# Reading a Binder Interface One Substitution at a Time

The target is the GIY-YIG domain of excinuclease ABC subunit C from Gemmata, and the binder is a minibinder of 83 residues.

Target sequence: MPFWNAKGYRFDVGNLPAVGGVYGILNSARSVIYVGRTEDLSRRIGEHRNNRYHCMHRYDPVSIVFEVITTEKERIIRERTLIAEYGPPCNKTC

Starting binder sequence: DSNASEPVPFAEFFASLSPEDRRAVEEIDRFSRRLAEESGEDVTASFALYPPDTGNAYLVEFEYRGTGSSRRVRRSAYRRRLQ

Structure prediction before any mutation:
Amino acid sequence: MPFWNAKGYRFDVGNLPAVGGVYGILNSARSVIYVGRTEDLSRRIGEHRNNRYHCMHRYDPVSIVFEVITTEKERIIRERTLIAEYGPPCNKTC
Amino acid sequence: DSNASEPVPFAEFFASLSPEDRRAVEEIDRFSRRLAEESGEDVTASFALYPPDTGNAYLVEFEYRGTGSSRRVRRSAYRRRLQ
């Protein structure tokens, strides 16, 4: 089952809500280039922005879609499902 | 995306949530209102919520429209049954 939230947030701008869940990083064509899970979206995306060597920076990160999930067990399951659904280039070898 | 979703009264949806899920929903609402205030533009926040062990997923939307004292908000929730 794909991401349900179509609007998302910009990757390169501003504060993000401090909530837990599973997120996707999208390029300008809205292709999913990375899927991750976190207990705090605001912190985790800040970490990605600061790690300029992460694979995602080679793939034109433009926006973030996010699903709210407050338990780690369910985040692991959903992350795995979304990685399988999209096959993101940055989840394969990095 | 072929799965049917149905509107749920927002107060009923919100009352059904765990404390952790309520906090997350409230944080997104607060964030969205602040974004509307800072940008001066209409803001729609739309997100999925997956409460554990319920067999349901929710699409939640917050719509902030207008500016200043005339700013209005609409809060909506839609339920989809998970298989």
């Amino acid at each position: 089952m794909p991401f349900w939230n179509a609007k998302g947030y910009r990757f390169d701008v501003g504060n993000l809500p401090a909530v837990g869940g599973v997120y996707g990083i999208l390029n300008s064509a809205r292709s999913v280039i990375y899927v991750g899970r976190t207990e705090d979206l605001s912190r985790r995306i800040g970490e990605h922005r600061n790690n300029r060597y992460h694979c995602m920076h080679r793939y034109d990160p433009v926006s973030i879609v996010f699903e709210v999930i407050t338990t780690e067990k369910e985040r692991i399951i959903r992350e795995r499902t979304l990685i399988a659904e999209y096959g993101p280039p940055c989840n394969k070898t990095c | 995306d072929s799965n049917a979703s149905e509107p749920v009264p927002f107060a009923e949806f919100f009352a059904s949530l765990s404390p952790e899920d309520r906090r997350a929903v409230e944080e997104i609402d607060r964030f969205s209102r602040r974004l509307a205030e800072e940008s001066g533009e209409d803001v729609t926040a739309s997100f999925a919520l997956y409460p554990p062990d319920t067999g349901n997923a929710y699409l939640v939307e917050f719509e902030y429209r207008g500016t200043g004292s005339s700013r209005r908000v609409r809060r909506s929730a839609y339920r989809r049954r998970l298989q």

Every structure and every binding outcome here is a computed estimate derived from predicted interfaces; none has been measured in a laboratory.

## 1. Tyr58 to Trp

Tyr58 sits on the binder's second strand, where it only grazes the target's Trp4. The starting design is the baseline, and this candidate swaps one aromatic ring for a larger one. Does Tyr58 to Trp reduce binding to the target?

No, binding is predicted to hold. Trp58 still makes only a marginal contact with Trp4, so the extra ring area probably finds little target surface to cover. The baseline stays as it was.

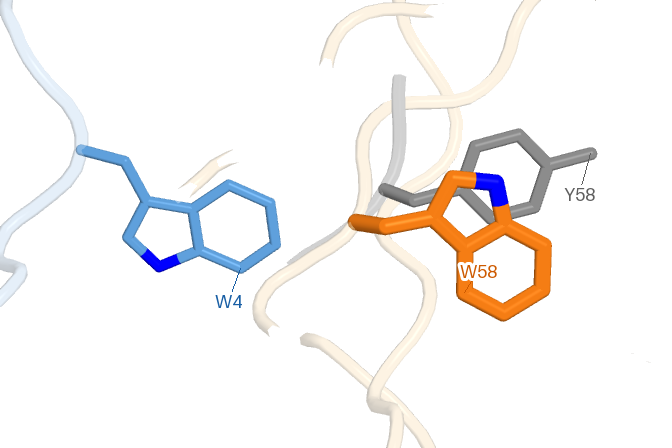
Close-up of Tyr58 to Trp, with the old side chain in gray, the new one in orange and the target's Trp4 in blue. These views use one predicted model apiece and draw its polar contacts as dashes; the discussion ignores those that don't recur across predictions.

## 2. Val43 to Phe

Val43 lies on the binder's first strand and has no lasting contact with the target. Phe is bulkier and aromatic. Hypothetically, would Val43 to Phe make this binder worse at binding the target or better?

Neither better nor worse, according to the prediction. Phe43 finds no lasting contact either, and a side chain that doesn't reach the target has little direct say in binding. The starting design remains the baseline.

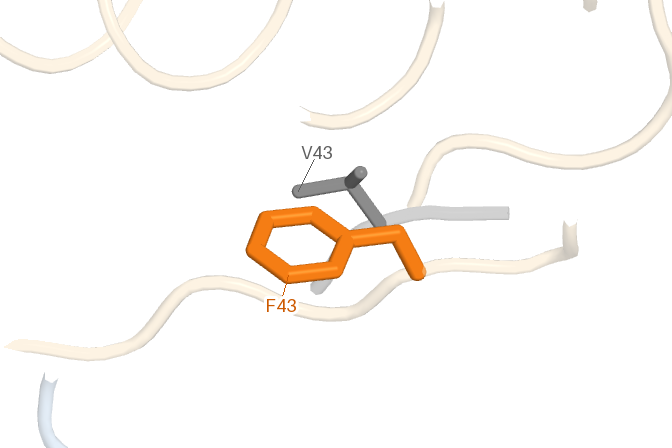
Close-up of Val43 to Phe, where no target residue is close enough to be drawn.

## 3. Glu20 to Ile

Glu20, on the binder's second helix, rests against the target's Thr70. The substitution trades a charged side chain for a greasy, branched one. How's binding affected by Glu20 to Ile?

It isn't, really, as far as the model can tell. Ile20 keeps the contact with Thr70. The negative charge is probably not doing essential work here, since removing it costs nothing noticeable. The baseline is unchanged.

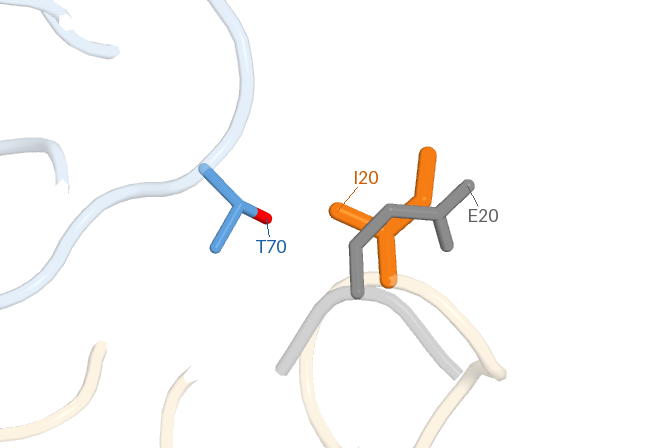
Close-up of Glu20 to Ile beside the target's Thr70.

## 4. Ala57 to Glu

Ala57 is a small residue on the binder's second strand, tucked against the target's Trp4. The candidate puts a longer, negatively charged side chain there. Is the effect of Ala57 to Glu on affinity positive, negative, or null?

Negative, by prediction. Glu57 still touches Trp4, but it now lies near the target's Glu67, and two negative charges repel. Nearby, the binder's Ala48 loses its own contact with Trp4. New contacts from Ala45 and Tyr50 don't appear to make up for this. The substitution is dropped.

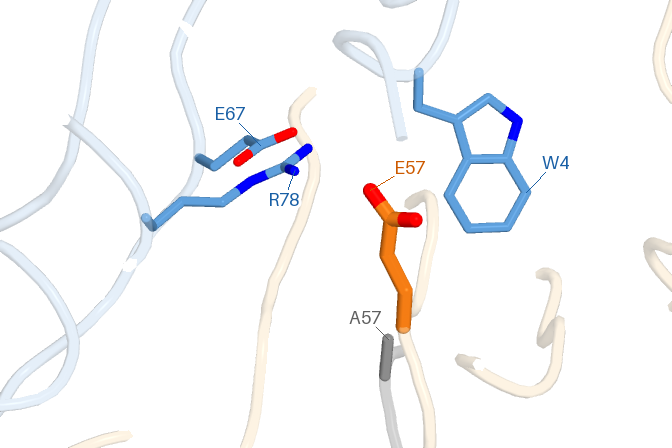
Close-up of Ala57 to Glu with the target's Trp4, Glu67 and Arg78.

## 5. Tyr58 to Phe

Back at Tyr58, with its marginal contact to the target's Trp4, this candidate keeps the ring and removes the hydroxyl. Does Tyr58 to Phe reduce binding to the target?

No, the prediction has binding holding steady. Phe58 grazes Trp4 just as Tyr58 does, which suggests that the hydroxyl contributes little to the interface. Larger or less polar, the aromatic residues tried here come out level, and the baseline stands.

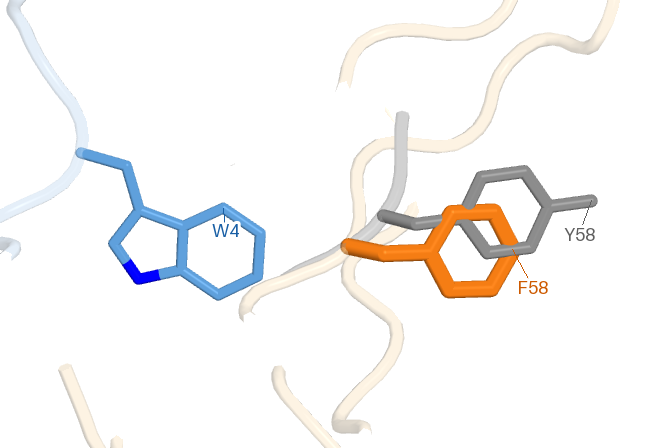
Close-up of Tyr58 to Phe beside the target's Trp4.

## 6. Ala24 to Ile

Ala24 faces the target from the binder's second helix and touches Val19. Ile offers more hydrophobic surface at the same spot. Hypothetically, would Ala24 to Ile make this binder worse at binding the target or better?

Neither, the model suggests. Ile24 keeps Val19 and adds Val68, while the binder's Glu27 gains a hydrogen bond to the backbone of the target's Ala18. On the other side of the ledger, Glu20 and Asp21 both lose Thr70. The gains and losses may roughly cancel. The starting design is still the baseline.

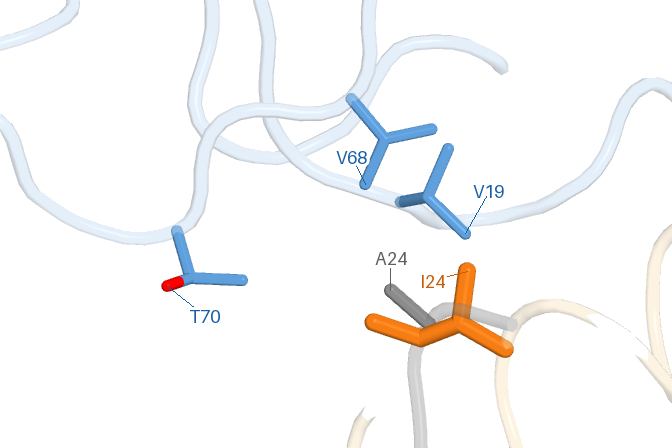
Close-up of Ala24 to Ile with the target's Val19, Val68 and Thr70.

## 7. Asp21 to Tyr

Asp21, also on the second helix, makes a hydrogen bond to the target's Thr70. The candidate replaces this short acid with a large aromatic residue. How's binding affected by Asp21 to Tyr?

Not noticeably, in the prediction. The hydrogen bond goes, but Tyr21 spreads over Val68, Ile69 and Thr70. Elsewhere, the binder's Leu49 and Tyr50 lose contacts with Val68. Broad aromatic packing may be standing in for the lost polar contact. The baseline doesn't move.

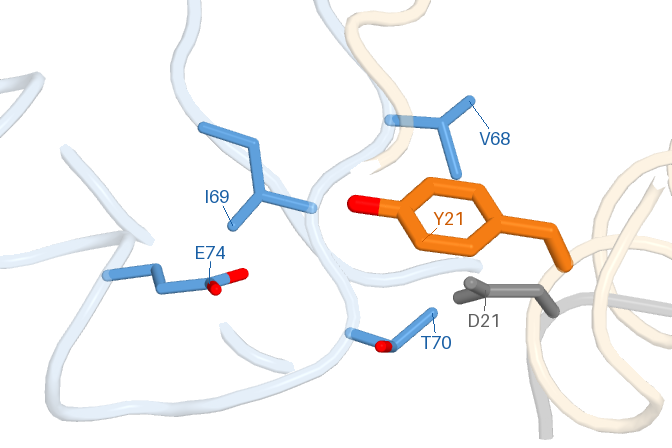
Close-up of Asp21 to Tyr with the target's Val68, Ile69, Thr70 and Glu74.

## 8. Ser46 to Met

Ser46 is on the binder's first strand and has no lasting contact with the target. Met is longer, flexible and hydrophobic. Is the effect of Ser46 to Met on affinity positive, negative, or null?

Positive, by prediction. Met46 now reaches the target's Asn5, Ala6 and Lys7, though only lightly, while Glu20's contact with Thr70 weakens. The longer side chain probably helps by covering surface that Ser left open, but such light contacts explain the gain only in part. Met46 is carried forward in the new baseline.

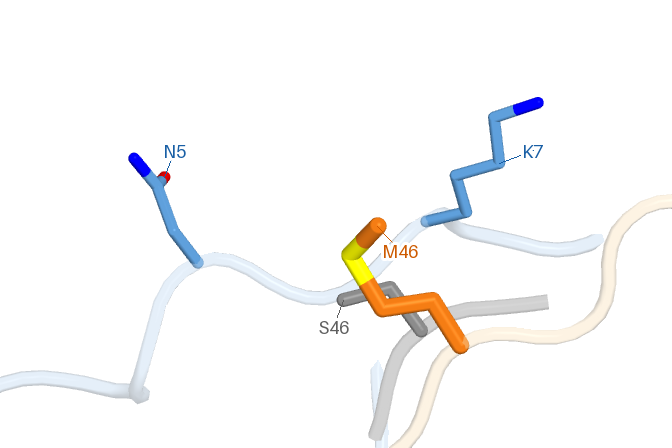
Close-up of Ser46 to Met with the target's Asn5 and Lys7.

## 9. Ala57 to Tyr

Ala57 still rests against the target's Trp4 in the new baseline. Glu fared worse here; this time the newcomer is large but uncharged. Does Ala57 to Tyr reduce binding to the target?

Yes, it is predicted to reduce it. Tyr57 only brushes Trp4 and Glu67, and the binder's Tyr50 and Leu82 both lose their contacts with the target's Met1. Since two quite different large residues do worse than Ala, size itself is a likely problem at this position. The baseline with Met46 is kept.

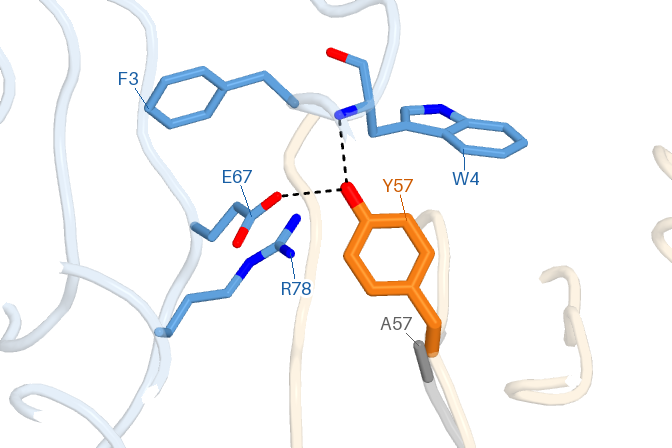
Close-up of Ala57 to Tyr with the target's Phe3, Trp4, Glu67 and Arg78.

## 10. Ala48 to Ser with Tyr58 to Phe

This candidate carries two substitutions. Ala48, on the first strand, touches the target's Trp4 and Glu67 and pairs backbone to backbone with Val68. Tyr58 grazes Trp4. Hypothetically, would Ala48 to Ser with Tyr58 to Phe make this binder worse at binding the target or better?

Worse, the model predicts. Ser48 keeps Trp4 and the backbone pairing but loses Glu67, while Phe58 sits much as Tyr58 did. Tyr58 to Phe was neutral alone in the starting design, so suspicion falls on the more polar Ser48, though the pair doesn't prove it. Neither substitution is kept.

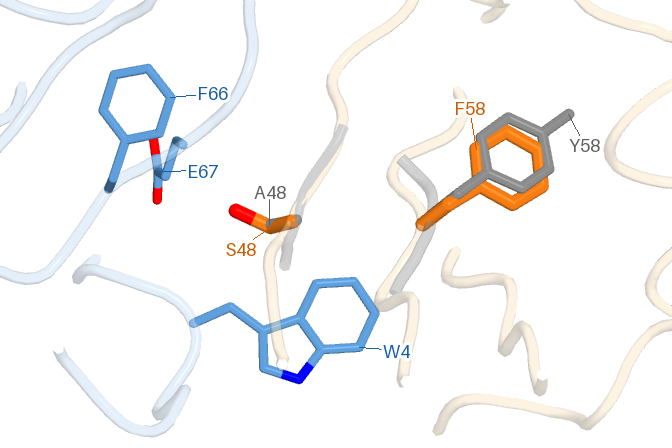
Close-up of Ala48 to Ser with Tyr58 to Phe, showing the target's Trp4, Phe66 and Glu67.

## 11. Glu20 to Val

In the current baseline, Glu20 has only a faint contact with the target's Thr70. Val is smaller, uncharged and hydrophobic. How's binding affected by Glu20 to Val?

It isn't, really, by the model's estimate. Val20 settles more firmly against Thr70, but Tyr50 and Leu82 lose their contacts with the target's Met1. As with Ile, losing the charge makes no clear difference, which fits a position at the tolerant edge of the interface. The baseline remains.

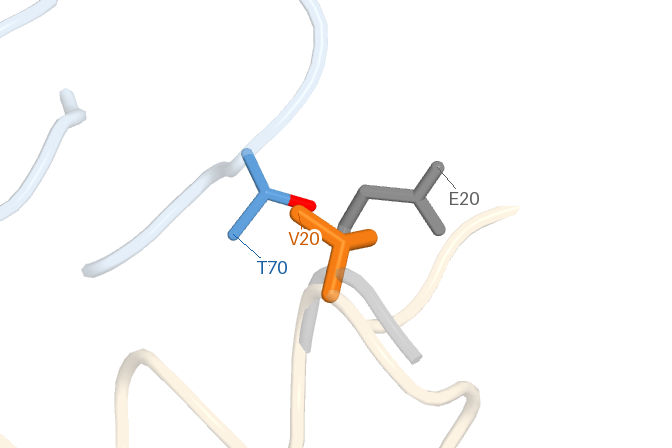
Close-up of Glu20 to Val beside the target's Thr70.

## 12. Ser32 to Thr with Pro52 to Ala

Two substitutions arrive together. Ser32, on the second helix, has no lasting contact with the target. Pro52, in a loop, leans on the target's Glu74. Is the effect of Ser32 to Thr with Pro52 to Ala on affinity positive, negative, or null?

Positive, by prediction. Thr32 still makes no lasting contact, and Ala52 shifts to Thr71. Elsewhere, Ala24 touches Val19, Phe31 touches Tyr9, and Arg34 gains a hydrogen bond to the backbone of Asn15. A small rearrangement of the binder could explain this, but the pair can't show which substitution matters. Both join the baseline.

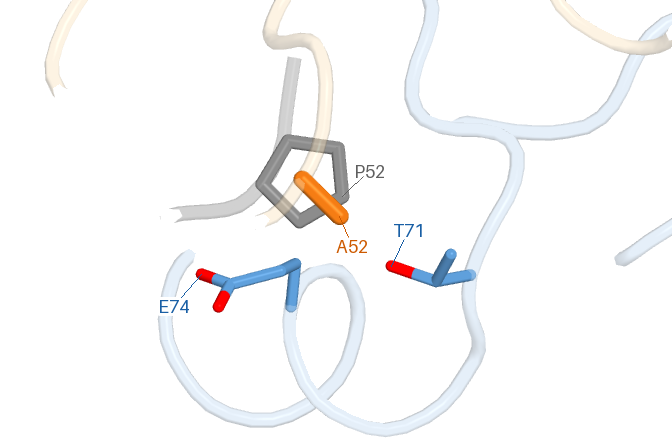
Close-up of Pro52 to Ala with the target's Thr71 and Glu74.

## 13. Arg80 to Ser

Arg80, on the binder's third strand, lies against the target's Trp4. The candidate exchanges this long, positively charged side chain for a short, neutral one. Does Arg80 to Ser reduce binding to the target?

Yes, and the predicted drop is large. Ser80 still touches Trp4, and Arg34 even gains a contact with Asn15, so the contacts alone don't account for the scale of the loss. A plausible reason is that the short Ser covers far less of the broad Trp ring than Arg does. Arg80 stays in the baseline.

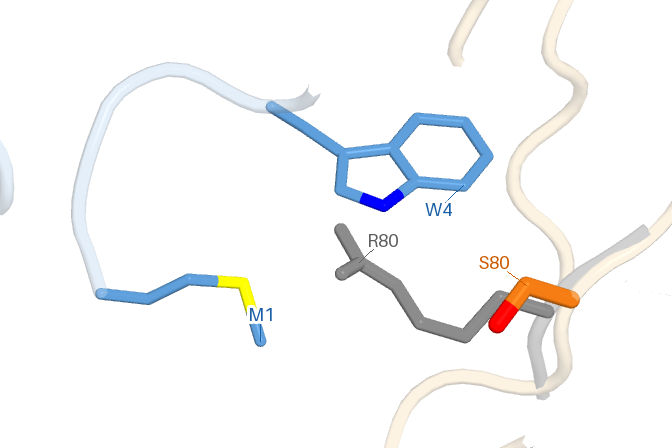
Close-up of Arg80 to Ser with the target's Met1 and Trp4.

## 14. Met46 to Tyr with Leu59 to Glu

Met46 now makes a hydrogen bond to the target's Asn5 through its own backbone. Leu59, on the second strand, rests against Trp4. Hypothetically, would Met46 to Tyr with Leu59 to Glu make this binder worse at binding the target or better?

Much worse, according to the prediction. Tyr46 touches Asn5 without that hydrogen bond, and Glu59 sets a charged group against the aromatic Trp4. Phe31, Arg34 and Tyr50 also lose contacts. The charge at position 59 is a reasonable suspect, but the two effects can't be separated. The baseline keeps Met46 and Leu59.

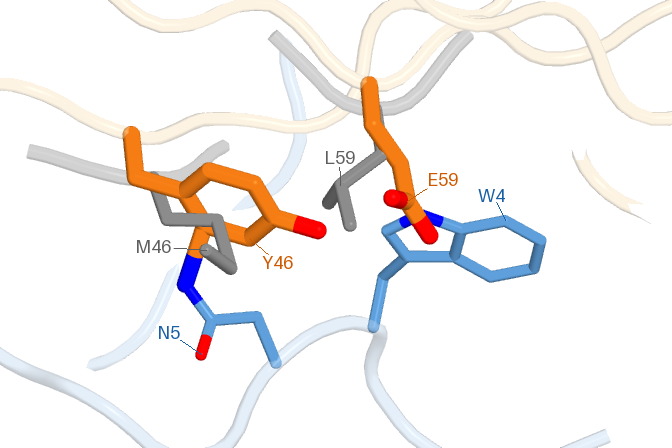
Close-up of Met46 to Tyr with Leu59 to Glu, showing the target's Trp4 and Asn5.

## 15. Phe47 to Leu

Phe47, on the first strand, presses against the target's Val68. Leu is also hydrophobic, but smaller and without a ring. How's binding affected by Phe47 to Leu?

Negatively, and by a wide margin in the prediction. Leu47 still meets Val68, and Ile28 gains a contact with the same residue, so the listed contacts don't explain the size of the loss. The likeliest inference is that the site depends on the bulk of the aromatic ring. Phe47 remains in the baseline.

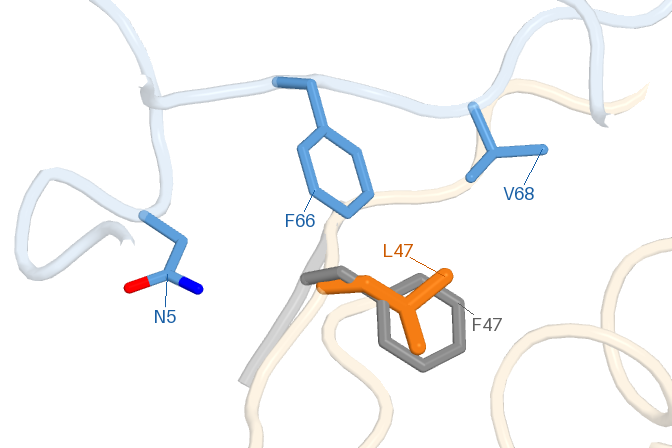
Close-up of Phe47 to Leu with the target's Asn5, Phe66 and Val68.

## 16. Asp21 to Thr

Asp21 holds its hydrogen bond to the target's Thr70 in this baseline too. Thr is similar in size and still polar, but carries no charge. Is the effect of Asp21 to Thr on affinity positive, negative, or null?

Negative, with a large predicted loss. Thr21 barely reaches Thr70, and the hydrogen bond is gone. Tyr also gave up that bond, in the starting design, but gained broad packing; Thr loses the bond and gets nothing in return. That contrast may explain the different outcomes. Asp21 is retained.

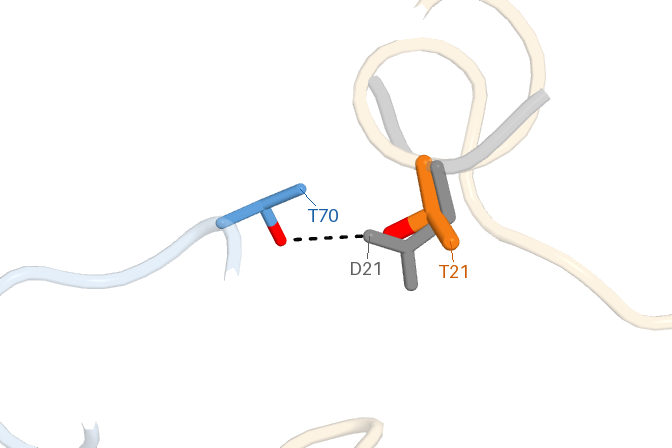
Close-up of Asp21 to Thr beside the target's Thr70.

## 17. Phe31 to Arg with Phe47 to Met

Phe31, on the second helix, fills a groove lined by the target's Tyr9, Val13, Asn15, Leu16 and Pro17. Phe47 presses on Val68. Does Phe31 to Arg with Phe47 to Met reduce binding to the target?

Yes, it is predicted to reduce it greatly. Arg31 forms hydrogen bonds with Asn15 and Leu16 but no longer touches Tyr9 or Val13, while Met47 stays on Val68. A charged side chain may suit this largely hydrophobic groove poorly. Still, Phe47 to Leu was costly alone, so the blame can't be assigned. Both Phe residues stay.

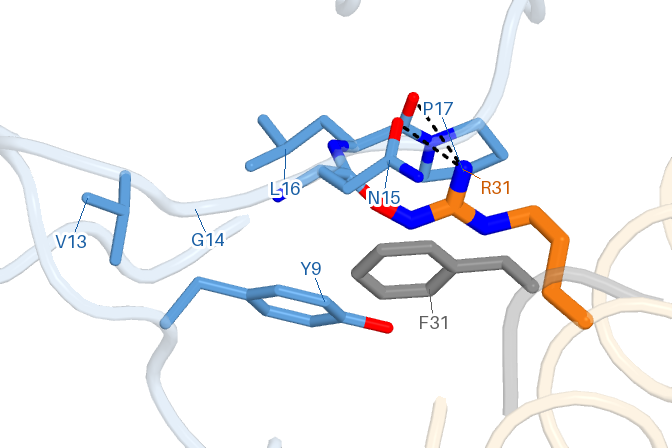
Close-up of Phe31 to Arg with Phe47 to Met, showing the target's Tyr9, Val13, Gly14, Asn15, Leu16 and Pro17.

## 18. Phe31 to Met

Here Phe31, with the same five target neighbors, changes alone. Met is hydrophobic like Phe, but flexible and without a ring. Hypothetically, would Phe31 to Met make this binder worse at binding the target or better?

Better, the model predicts. Met31 keeps Asn15, Leu16 and Pro17 while letting go of Tyr9 and Val13, and Phe47 gains a contact with Phe66. Arg34 loses its hydrogen bond to the backbone of Asn15. A flexible, uncharged side chain may simply fit this groove more easily, though fewer contacts make the gain hard to explain fully. Met31 enters the baseline.

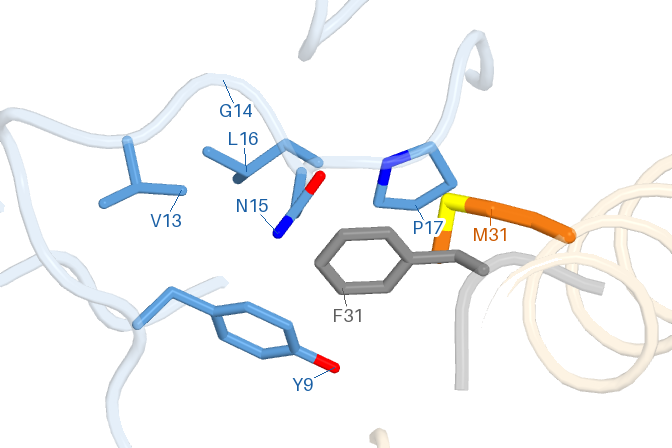
Close-up of Phe31 to Met with the target's Tyr9, Val13, Gly14, Asn15, Leu16 and Pro17.

## 19. Ala48 to Arg

Ala48 touches the target's Trp4 and Glu67 and pairs with the backbone of Val68. Arg is far longer and positively charged, with an acidic target residue close by. How's binding affected by Ala48 to Arg?

Negatively, and the predicted loss is large. Arg48 does form a salt bridge with Glu67 and a hydrogen bond to the backbone of Pro2. But it also sits near the positively charged Arg78, Tyr50 loses its hydrogen bond to Glu67, and Ala57 and Arg80 lose Trp4. The bulky newcomer probably displaces useful neighbors. Ala48 is kept.

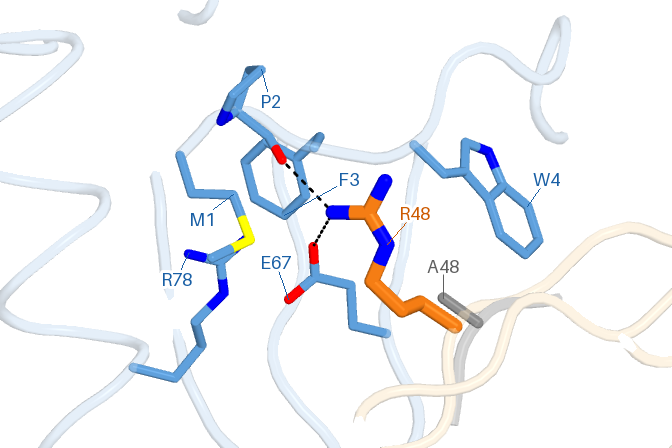
Close-up of Ala48 to Arg with the target's Met1, Pro2, Phe3, Trp4, Glu67 and Arg78.

## What this target wants from a binder

The best design overall is the baseline after Phe31 to Met. It combines Met31, Thr32, Met46 and Ala52, and is predicted to bind far better than the starting design.

Final binder sequence: DSNASEPVPFAEFFASLSPEDRRAVEEIDRMTRRLAEESGEDVTAMFALYPADTGNAYLVEFEYRGTGSSRRVRRSAYRRRLQ

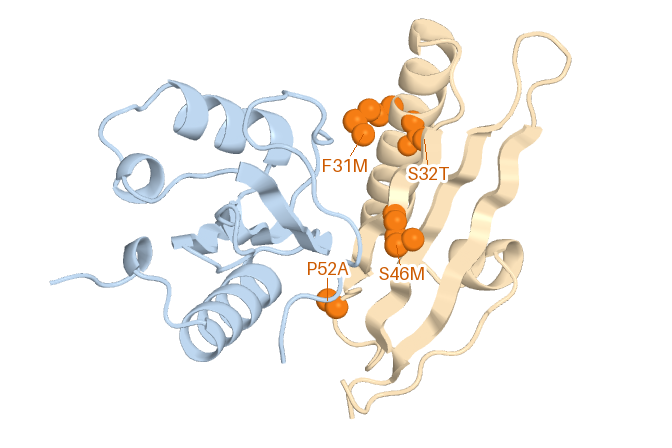
The whole final complex, with the target in pale blue, the binder in pale orange and the side chains that differ from the start shown as orange spheres.

The predictions favor a close fit around the target's Trp4. Small Ala residues at binder positions 48 and 57 suit it, and larger replacements do worse at both. Arg80 appears to need its length. Leu59 is best left hydrophobic, though Glu there was tested only alongside another change.

Against the target's Val68, position 47 favors an aromatic Phe; Leu is costly, and Met remains unresolved because it came with a second substitution. Position 21 should either keep Asp's hydrogen bond to Thr70 or, less certainly, replace it with broad packing as Tyr does. Thr does neither.

Along the groove at Asn15, Leu16 and Pro17, position 31 favors flexible, hydrophobic Met over Phe. Arg looks unpromising, but was never tried alone. Met also helps at position 46, near Asn5. Thr32 and Ala52 are worth keeping as a pair, since their separate effects are unknown.

Positions 20, 24, 43 and 58 tolerate the changes tried, so they offer freedom rather than obvious gains. Above all, avoid judging a substitution by its new contacts alone: Arg48 gains a salt bridge and is still predicted to bind much worse, because what its neighbors lose may matter more.